# A nanobody against the strands of an SRPBCC protein

How do you grip a row of β-strands that mixes positive charge, negative charge and small neutral side chains? A binder must find partners for the polar groups it covers while fitting closely over the rest. That is the problem posed by this SRPBCC family protein from Gemmatimonas sp.

Here is the target: MPWVTAATATTSASADAVWACYRDPATWAAWDDDVQGASIDGPFATGVTGSLRPAAGPPLRFLMERCDPGHGFDTLTLVPHRRLPLVRIRFRHELTPLAGGGCEIMHRVEMAGPLAALFARLMGPGFQRGLPHTVRRLAEYAAARTAPDHAR

And here is the starting nanobody: QVQLVESGGGLVQPGGSLRLSCAASGFSIDNYNMGWFRQDPGKEREFVAALDVIGGTAAYADSVKGRFTISRDNAKNTLYLQMNNPKPEDTAVYYCARGAPDTPLTSPSNVLYWGQGTQVTVSS

In silico complex, binder last:
Amino acid sequence: MPWVTAATATTSASADAVWACYRDPATWAAWDDDVQGASIDGPFATGVTGSLRPAAGPPLRFLMERCDPGHGFDTLTLVPHRRLPLVRIRFRHELTPLAGGGCEIMHRVEMAGPLAALFARLMGPGFQRGLPHTVRRLAEYAAARTAPDHAR
Amino acid sequence: QVQLVESGGGLVQPGGSLRLSCAASGFSIDNYNMGWFRQDPGKEREFVAALDVIGGTAAYADSVKGRFTISRDNAKNTLYLQMNNPKPEDTAVYYCARGAPDTPLTSPSNVLYWGQGTQVTVSS
């Protein structure tokens, strides 16, 4: 059984506006307190790899496991590396358009593998506290960027 | 667009079996709490069964425990309700439901999206 936590928030921003934030790693540090920086080794697409500098801990490599433009994307990090995947950490992101405008944002973290239980004890509380905060920050950030035609 | 489309309803004999399906589109069902509700004419929708995403557990109304089983197939993005040994009081319109991942889906007030419903009739 993988360890899982998830959170949602709603925003007046469209799904496309939130997607613009996802596909631009330069924005990630502005709405995710656990990220100092990120880069993608090519287009924002399934199969492309990237790097993330977390607020705490060493740099992480990730694989874009799924990318469905405008709808969501998932990343996979293998700890300590892909040839010895003792923990598989998957970050899932999904956008659902709302009937009256705006969208629902869902973030999910799951951990699996031989050492997943240990990592869940160490990192799990941080994810449980952080995910609700991150989805709310992203909801606000995206809404502010879609304010009237005079963008920043 | 979120869509939930129920199928598999119909007439069933008491003691038989029927399987309801709910095909979901616009989201991945493994990311949300999913469930089944039912409604008699003139009454409120009542909880039948739910799957929680956190913990991976199922909950059932007392009236269906041991007879109904909720399950899902993530590859087909489809939720199921296996109805074994149905009784005439199980006759209702059955609705697929989606809620938030962090809120139990045992009350209609926690449902964010409803399907259109499928009629199940258990002959007396």
């Amino acid at each position: 059984m993988p360890w899982v936590t998830a959170a949602t928030a709603t925003t007046s921003a469209s799904a496309d506006a939130v997607w613009a934030c996802y596909r631009d790693p330069a924005t990630w540090a502005a709405w995710d307190d656990d990220v100092q920086g990120a880069s993608i080794d090519g287009p924002f697409a399934t199969g492309v790899t990237g790097s993330l500098r977390p607020a705490a801990g060493p740099p992480l490599r990730f694989l874009m496991e799924r990318c469905d433009p405008g709808h969501g994307f998932d990343t996979l990090t293998l700890v300590p590396h892909r040839r010895l995947p003792l923990v598989r950490i998957r970050f899932r992101h999904e956008l659902t358009p709302l009937a009256g405008g705006g969208c629902e944002i869902m973030h999910r973290v799951e951990m699996a593998g031989p050492l997943a239980a240990l990592f869940a004890r160490l990192m799990g509380p941080g994810f449980q506290r952080g995910l609700p905060h991150t989805v709310r920050r992203l909801a606000e950030y995206a809404a502010a960027r879609t304010a009237p035609d005079h963008a920043r | 667009q979120v869509q939930l489309v129920e199928s598999g309803g119909g007439l069933v004999q008491p003691g038989g079996s029927l399987r309801l399906s709910c095909a979901a589109s616009g989201f991945s069902i493994d990311n949300y709490n999913m469930g089944w509700f039912r409604q008699d004419p003139g009454k409120e929708r009542e909880f039948v069964a739910a799957l929680d995403v956190i913990g991976g557990t199922a909950a059932y109304a007392d009236s269906v425990k041991g007879r109904f089983t909720i399950s899902r197939d993530n590859a087909k993005n489809t939720l199921y309700l296996q109805m074994n040994n149905p009784k005439p009081e199980d006759t209702a319109v059955y609705y697929c439901a989606r809620g938030a991942p962090d809120t139990p889906l045992t009350s209609p007030s926690n449902v964010l999206y409803w399907g259109q419903g499928t009629q199940v009739t258990v002959s007396s």

Both are numbered sequentially, without an antibody numbering scheme. All structures and binding effects here are inferred by computation, not observed.

At the start, the nanobody's CDR1 places Ser28 at target Glu94, Asp30 at target Arg92 and Arg108, and Asn31 and Tyr32 against target Met106. From CDR3, Arg98 pairs with target Glu104, and Pro101 rests on target Ala6 and Thr8. Each candidate makes two mutations in the best design so far and is compared with it.

## The loops over the strands

We begin with S28Y/P101L, which is predicted to be severely damaging. Binder Ser28 had hydrogen-bonded to target Glu94 through both backbone and side chain, while Pro101 lay against the strand. Now no reliable binding pose emerges. Both replacements are larger, so crowding is plausible.

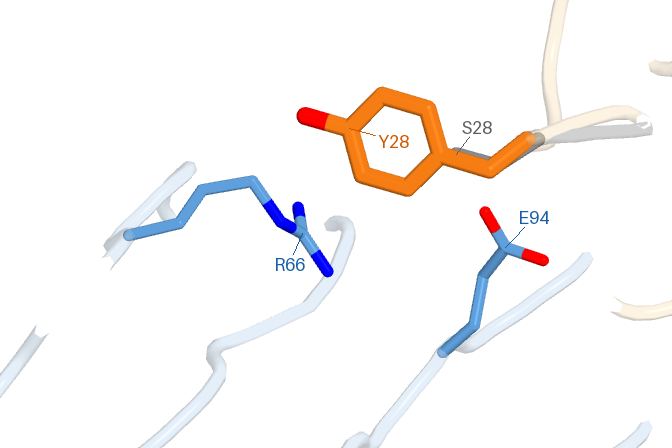
S28Y overlaid on the earlier pose near target Arg66 and Glu94, with the old side chain gray, the new one orange and target residues blue. In every panel, a dashed line is a polar contact in that particular model; some don't hold up in repeat predictions, and the text doesn't count them.

Y32E/L112R is predicted to destabilize the complex greatly. The model cannot place this nanobody with confidence. Glutamate removes the ring that covered target Met106 and brings negative charge near target Glu94 and Glu104, a likely liability. Binder Leu112 had only grazed Glu104.

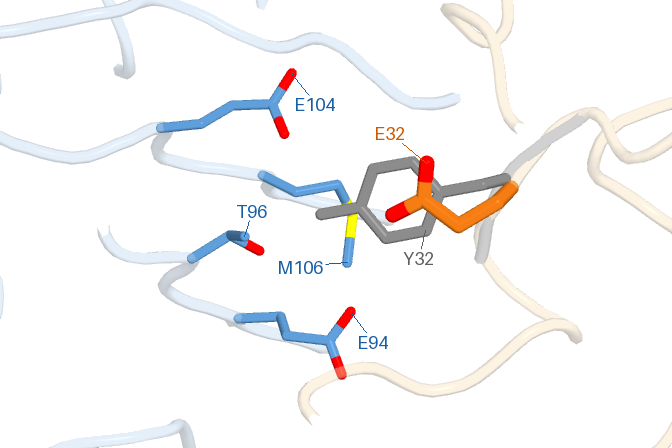
Y32E overlaid on the earlier pose, with target Glu94, Glu104 and Met106.

Next comes R98Y/A100Q, predicted to be very damaging. Its pose is uncertain. Binder Ala100 had little contact to lose, but tyrosine cannot reproduce the salt bridge from Arg98 to target Glu104, which makes that mutation the stronger suspect.

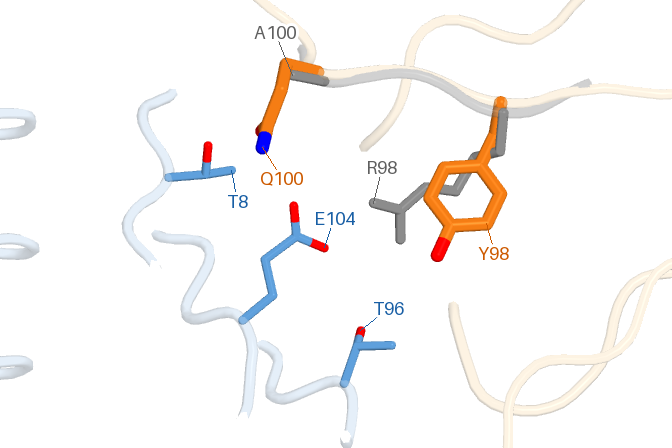
R98Y/A100Q overlaid on the earlier pose, with target Thr8, Thr96 and Glu104.

F27Y/I54L, too, is predicted to be highly damaging. Binder Phe27 only brushed target Glu94 and Thr96, and Ile54 target Val4 and Ala6. Such light contacts do not explain why conservative mutations leave no dependable pose.

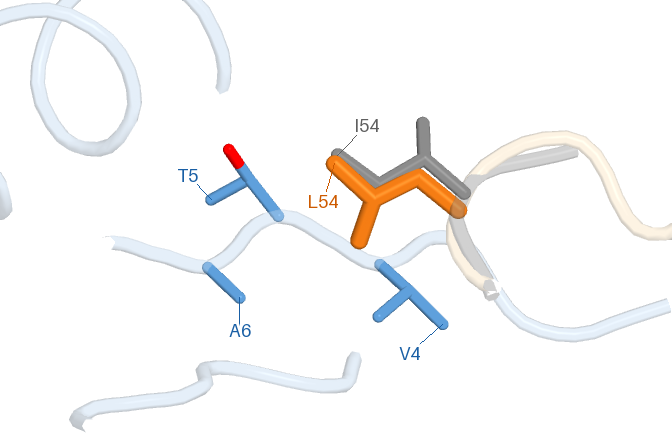
I54L beside target Val4, Thr5 and Ala6.

A100R/S107D is predicted to stabilize the complex. Where binder Ala100 hardly reached target Thr8, arginine hydrogen-bonds to it, a suitable pairing for a hydroxyl. Binder position 107 makes no lasting contact before or after. The new bond may explain the gain, though we cannot separate the mutations. Both are carried forward.

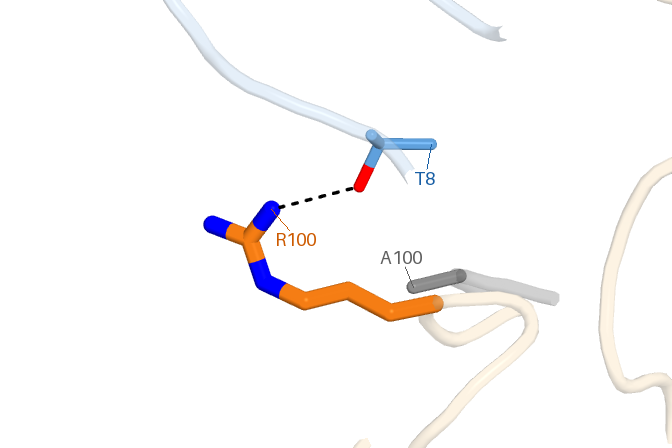
A100R beside target Thr8.

On that background, S28R/D102Y is predicted to destabilize the complex severely. No trustworthy pose remains. Arginine may be too long to preserve the close hydrogen bonds from binder Ser28 to target Glu94, however attractive its charge. Binder Asp102 had merely skimmed target Ala6.

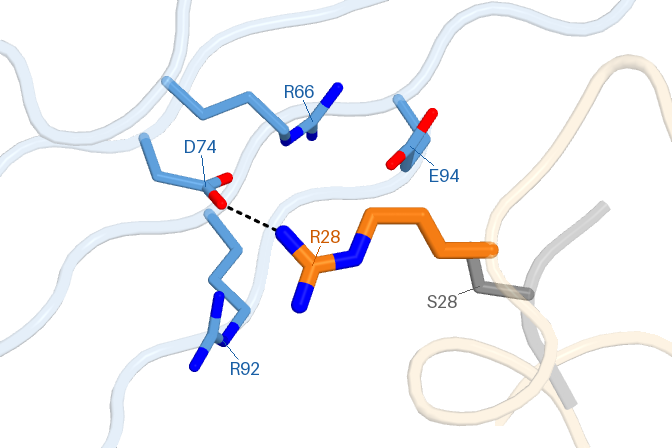
S28R among target Arg66, Asp74, Arg92 and Glu94.

## The Met106 patch and the N-terminal strand

Y32H/V53L is predicted to be strongly damaging. In the best design so far, binder Tyr32 both covers target Met106 and hydrogen-bonds to Glu94, and the shorter histidine may not manage both. Binder Val53 had only light contact with target Val4 and Ala6. The candidate's own pose is unresolved.

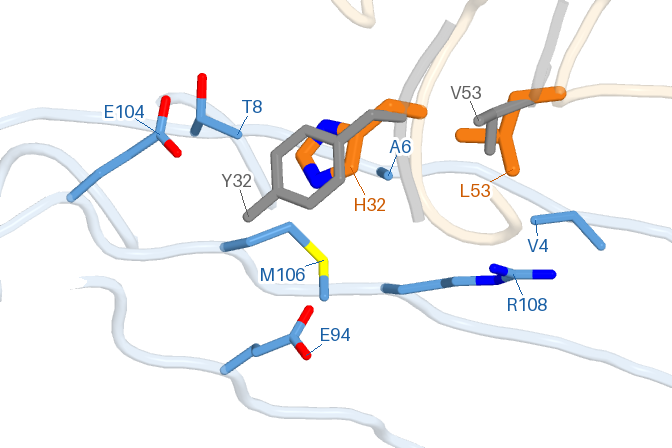
Y32H/V53L with target Val4, Ala6, Glu94 and Met106.

V53A/R100Q is predicted to be damaging. Binder Gln100 keeps a hydrogen bond to target Thr8, and Ala53 gains a backbone hydrogen bond to target Arg108. However, the salt bridge that binder Asp30 had been making with Arg108 disappears, and that loss may outweigh the gain.

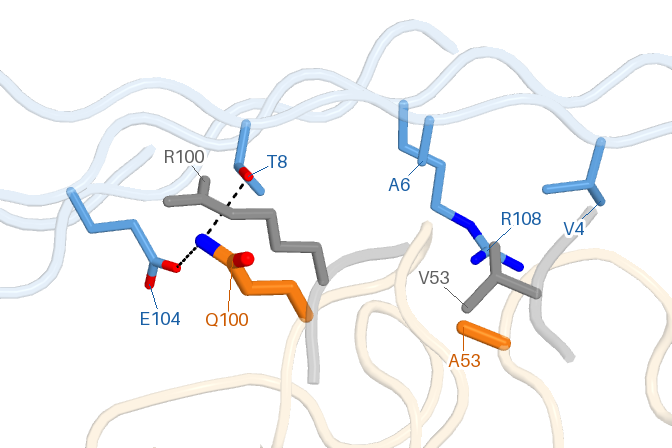
V53A/R100Q with target Val4, Ala6, Thr8 and Arg108.

With G55S/P101F, the complex is predicted to be greatly destabilized. We get no credible pose. Binder Gly55 had no regular partner, whereas Pro101 lay on target Ala6, Ala7 and Thr8. Like leucine earlier, phenylalanine may be too bulky there, and it gives up proline's restraint on the loop.

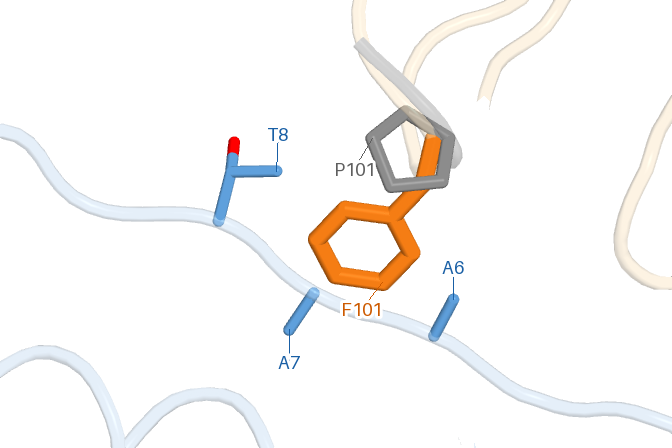
P101F overlaid on the earlier pose, with target Ala6, Ala7 and Thr8.

G26N/G56I is predicted to be very damaging. Binder Asn26 only grazes target Leu95 and Thr96, and Ile56 loses glycine's faint contact with target Met1. Binder Gln1 gains packing on target Ala99, and Ile54 on target Pro2 and Val4. But Asp30 loses its salt bridge to target Arg108, and Pro101 leaves target Ala7. Replacing flexible glycines may have shifted the loops.

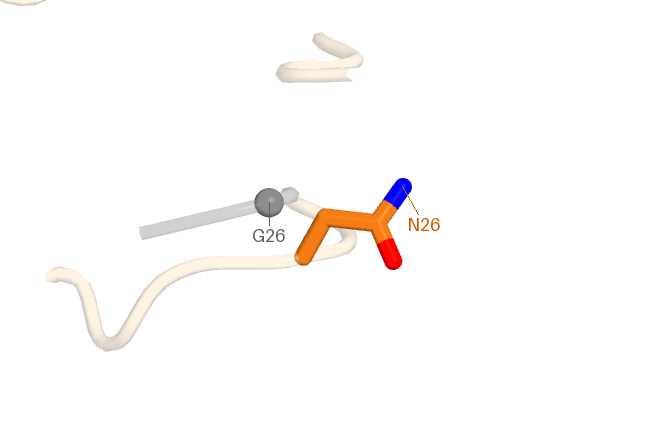
G26N, with no target residue near enough to be drawn.

The prediction for P101F/L112A is again severe damage. Its placement is unreliable. Binder Leu112 had scarcely met target Glu104, so suspicion returns to the loss of proline's compact fit on the strand.

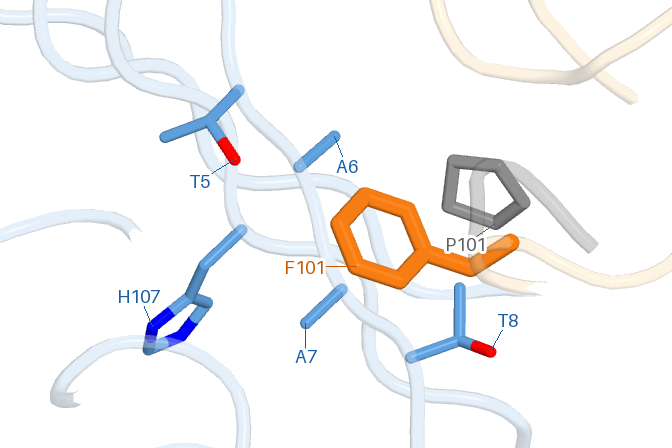
P101F overlaid on the earlier pose, with target Thr5, Ala6, Ala7, Thr8 and His107.

## The charged residues around Glu94 and Glu104

G26H/N31R is predicted to destabilize the complex substantially. Binder Asn31 had touched target Met106 and hydrogen-bonded to Arg108. Arginine keeps the Met106 contact and forms salt bridges with target Asp74 and Glu94, but it also approaches the positive Arg66 and Arg92. In the binder, Ser28 loses its bonds to Glu94, Asp30 loses its salt bridge to Arg108, and His26 has no stable partner. New packing by binder Pro101 and Tyr113 apparently cannot compensate.

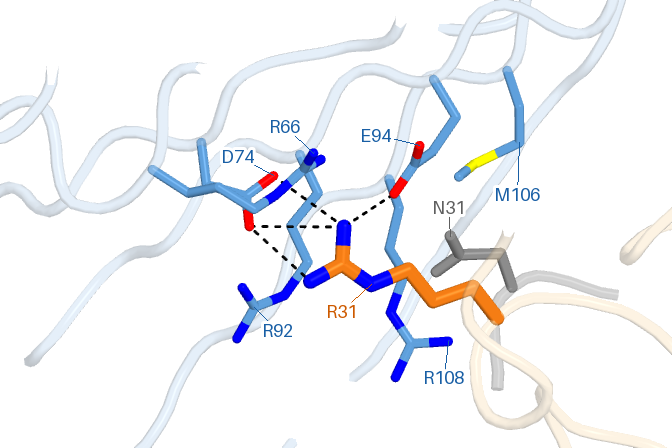
N31R among target Arg66, Asp74, Arg92, Glu94, Met106 and Arg108.

S28T/L112R is predicted to be advantageous. Binder Thr28 keeps serine's hydrogen bonds to target Glu94, and Arg112 turns a glancing contact with target Glu104 into a salt bridge. Binder Asn31 switches its hydrogen bond from target Arg108 to Arg92, Tyr32 adds packing on Glu94, and Arg98 bonds to target Thr96. Both mutations are kept. Their shared gain suggests that Y32E was the trouble in the earlier pairing with L112R.

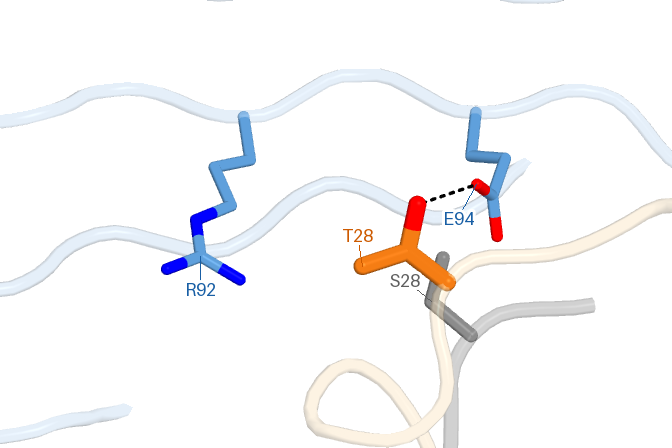
S28T beside target Arg92 and Glu94.

Y32K/I54L is predicted to be highly damaging. The model finds no convincing pose. Lysine could complement target Glu94, but it lacks the flat ring that binder Tyr32 lays over Glu94 and Met106. Leucine may also disturb the packing that binder Ile54 now makes on target Thr5.

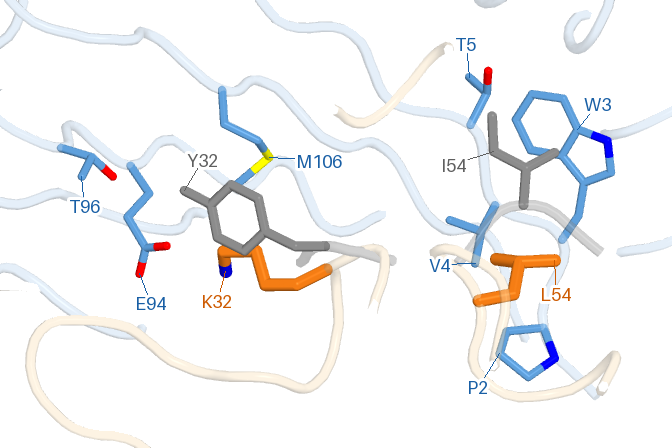
Y32K/I54L overlaid on the earlier pose, with target Val4, Thr5, Glu94 and Met106.

For R98Y/Y113T, the prediction is strong destabilization. The pose is again uncertain. Binder Arg98 had linked target Thr96 and Glu104, while Tyr113 leaned on Thr96, so the mutations probably undermine the same patch together.

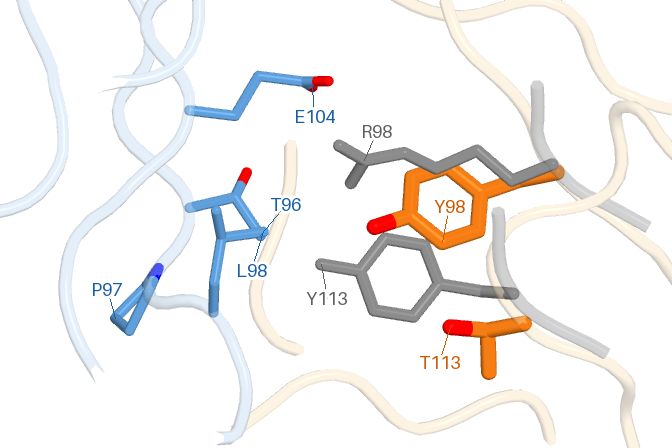
R98Y/Y113T with target Thr96, Pro97, Leu98 and Glu104.

F27N/Y32W is predicted to be severely damaging. Yet binder Trp32 keeps tyrosine's contacts and extends to target Thr8 and Glu104, while Val53 and Arg98 gain packing too. Asn27, like phenylalanine, just brushes target Glu94. These contacts do not account for the result, though losing Phe27 might unsettle CDR1 itself.

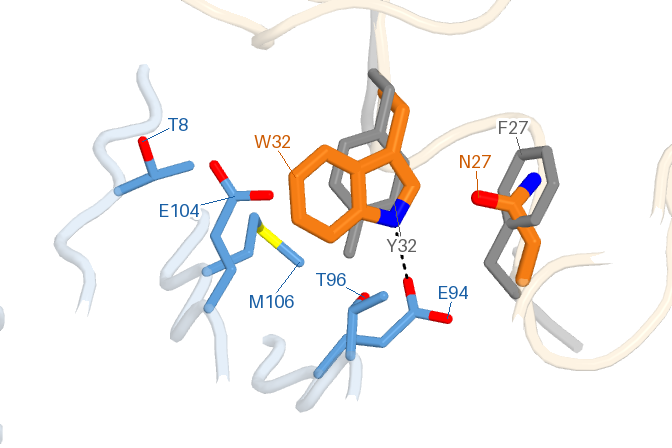
F27N/Y32W with target Thr8, Glu94, Thr96, Glu104 and Met106.

Y32D/Y113F is predicted to destabilize the complex greatly. No pose can be trusted. Phenylalanine retains the ring that binder Tyr113 set against target Thr96. Aspartate is the likelier cause, since it removes the ring over target Met106 and puts a negative charge beside Glu94.

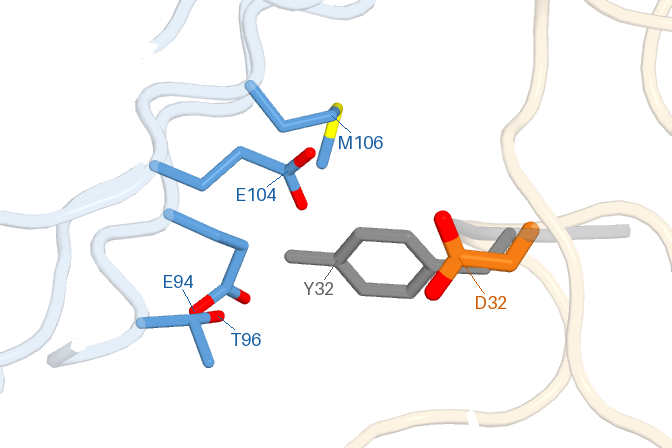
Y32D with target Glu94, Thr96, Glu104 and Met106.

## The strand around Thr8

G55R/R100P is predicted to be advantageous. Binder Pro100 gives up arginine's hydrogen bonds to the backbone and side chain of target Thr8, keeping only a light touch. Arg55 just reaches target Met1, where glycine had no steady contact, and binder Ile54 gains packing on target Ala6. The contacts offer little explanation, although adjacent prolines might hold CDR3 in a useful shape. Both mutations are retained.

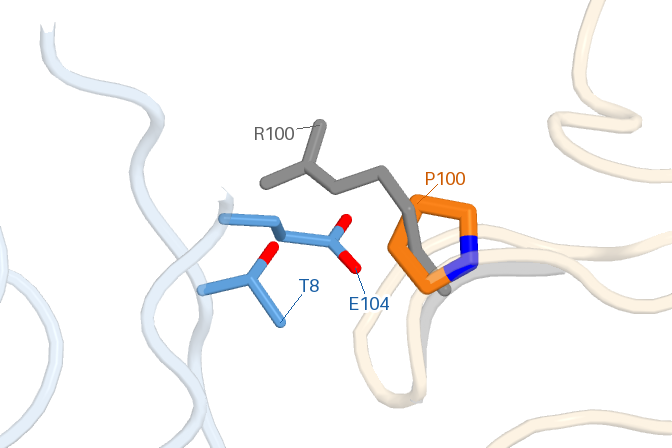
R100P with target Thr8 and Glu104.

## The whole interface

That candidate is the best overall. It carries S28T/G55R/A100P/S107D/L112R, has a confidently modelled interface, and is predicted to stabilize the complex greatly relative to the start.

Its sequence is: QVQLVESGGGLVQPGGSLRLSCAASGFTIDNYNMGWFRQDPGKEREFVAALDVIRGTAAYADSVKGRFTISRDNAKNTLYLQMNNPKPEDTAVYYCARGPPDTPLTDPSNVRYWGQGTQVTVSS

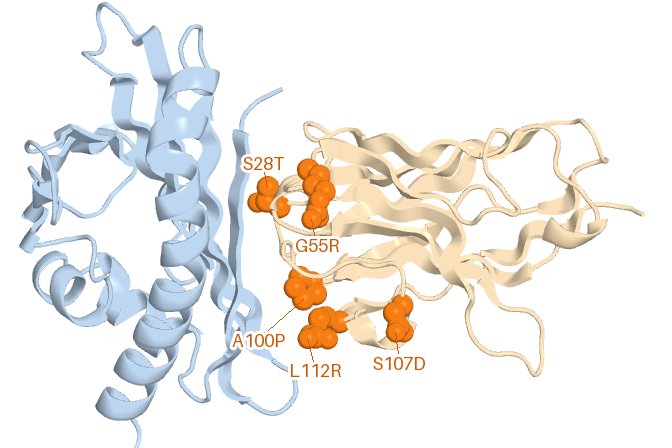
The final complex, with the target pale blue, the binder pale orange and side chains that differ from the start as orange spheres.

So what does this target want? Because mutations always come in pairs, each preference is an inference. In CDR1, the predictions favor a small hydroxyl side chain at position 28 for target Glu94, and Asp30 for target Arg92 and Arg108. They favor neutral, polar Asn31 between Arg92 and Glu94, and Tyr32 to hydrogen-bond with Glu94 while covering Met106.

In CDR2 and CDR3, they favor Ile54 on target Thr5 and Ala6, Arg98 for target Thr96 and Glu104, compact Pro101 on target Ala6 and Thr8, and an aromatic ring at 113 against Thr96. Arginine at binder position 112 and proline at 100 both accompany predicted gains, though neither is a principal contact in the final model.

The predictions disfavor bulk at binder positions 28 and 101, every tested replacement of Tyr32, loss of the charge at 98, and mutations that cost Asp30 its salt bridge with target Arg108. Above all, they favor keeping the CDR1 network intact, even when a larger side chain offers more contacts.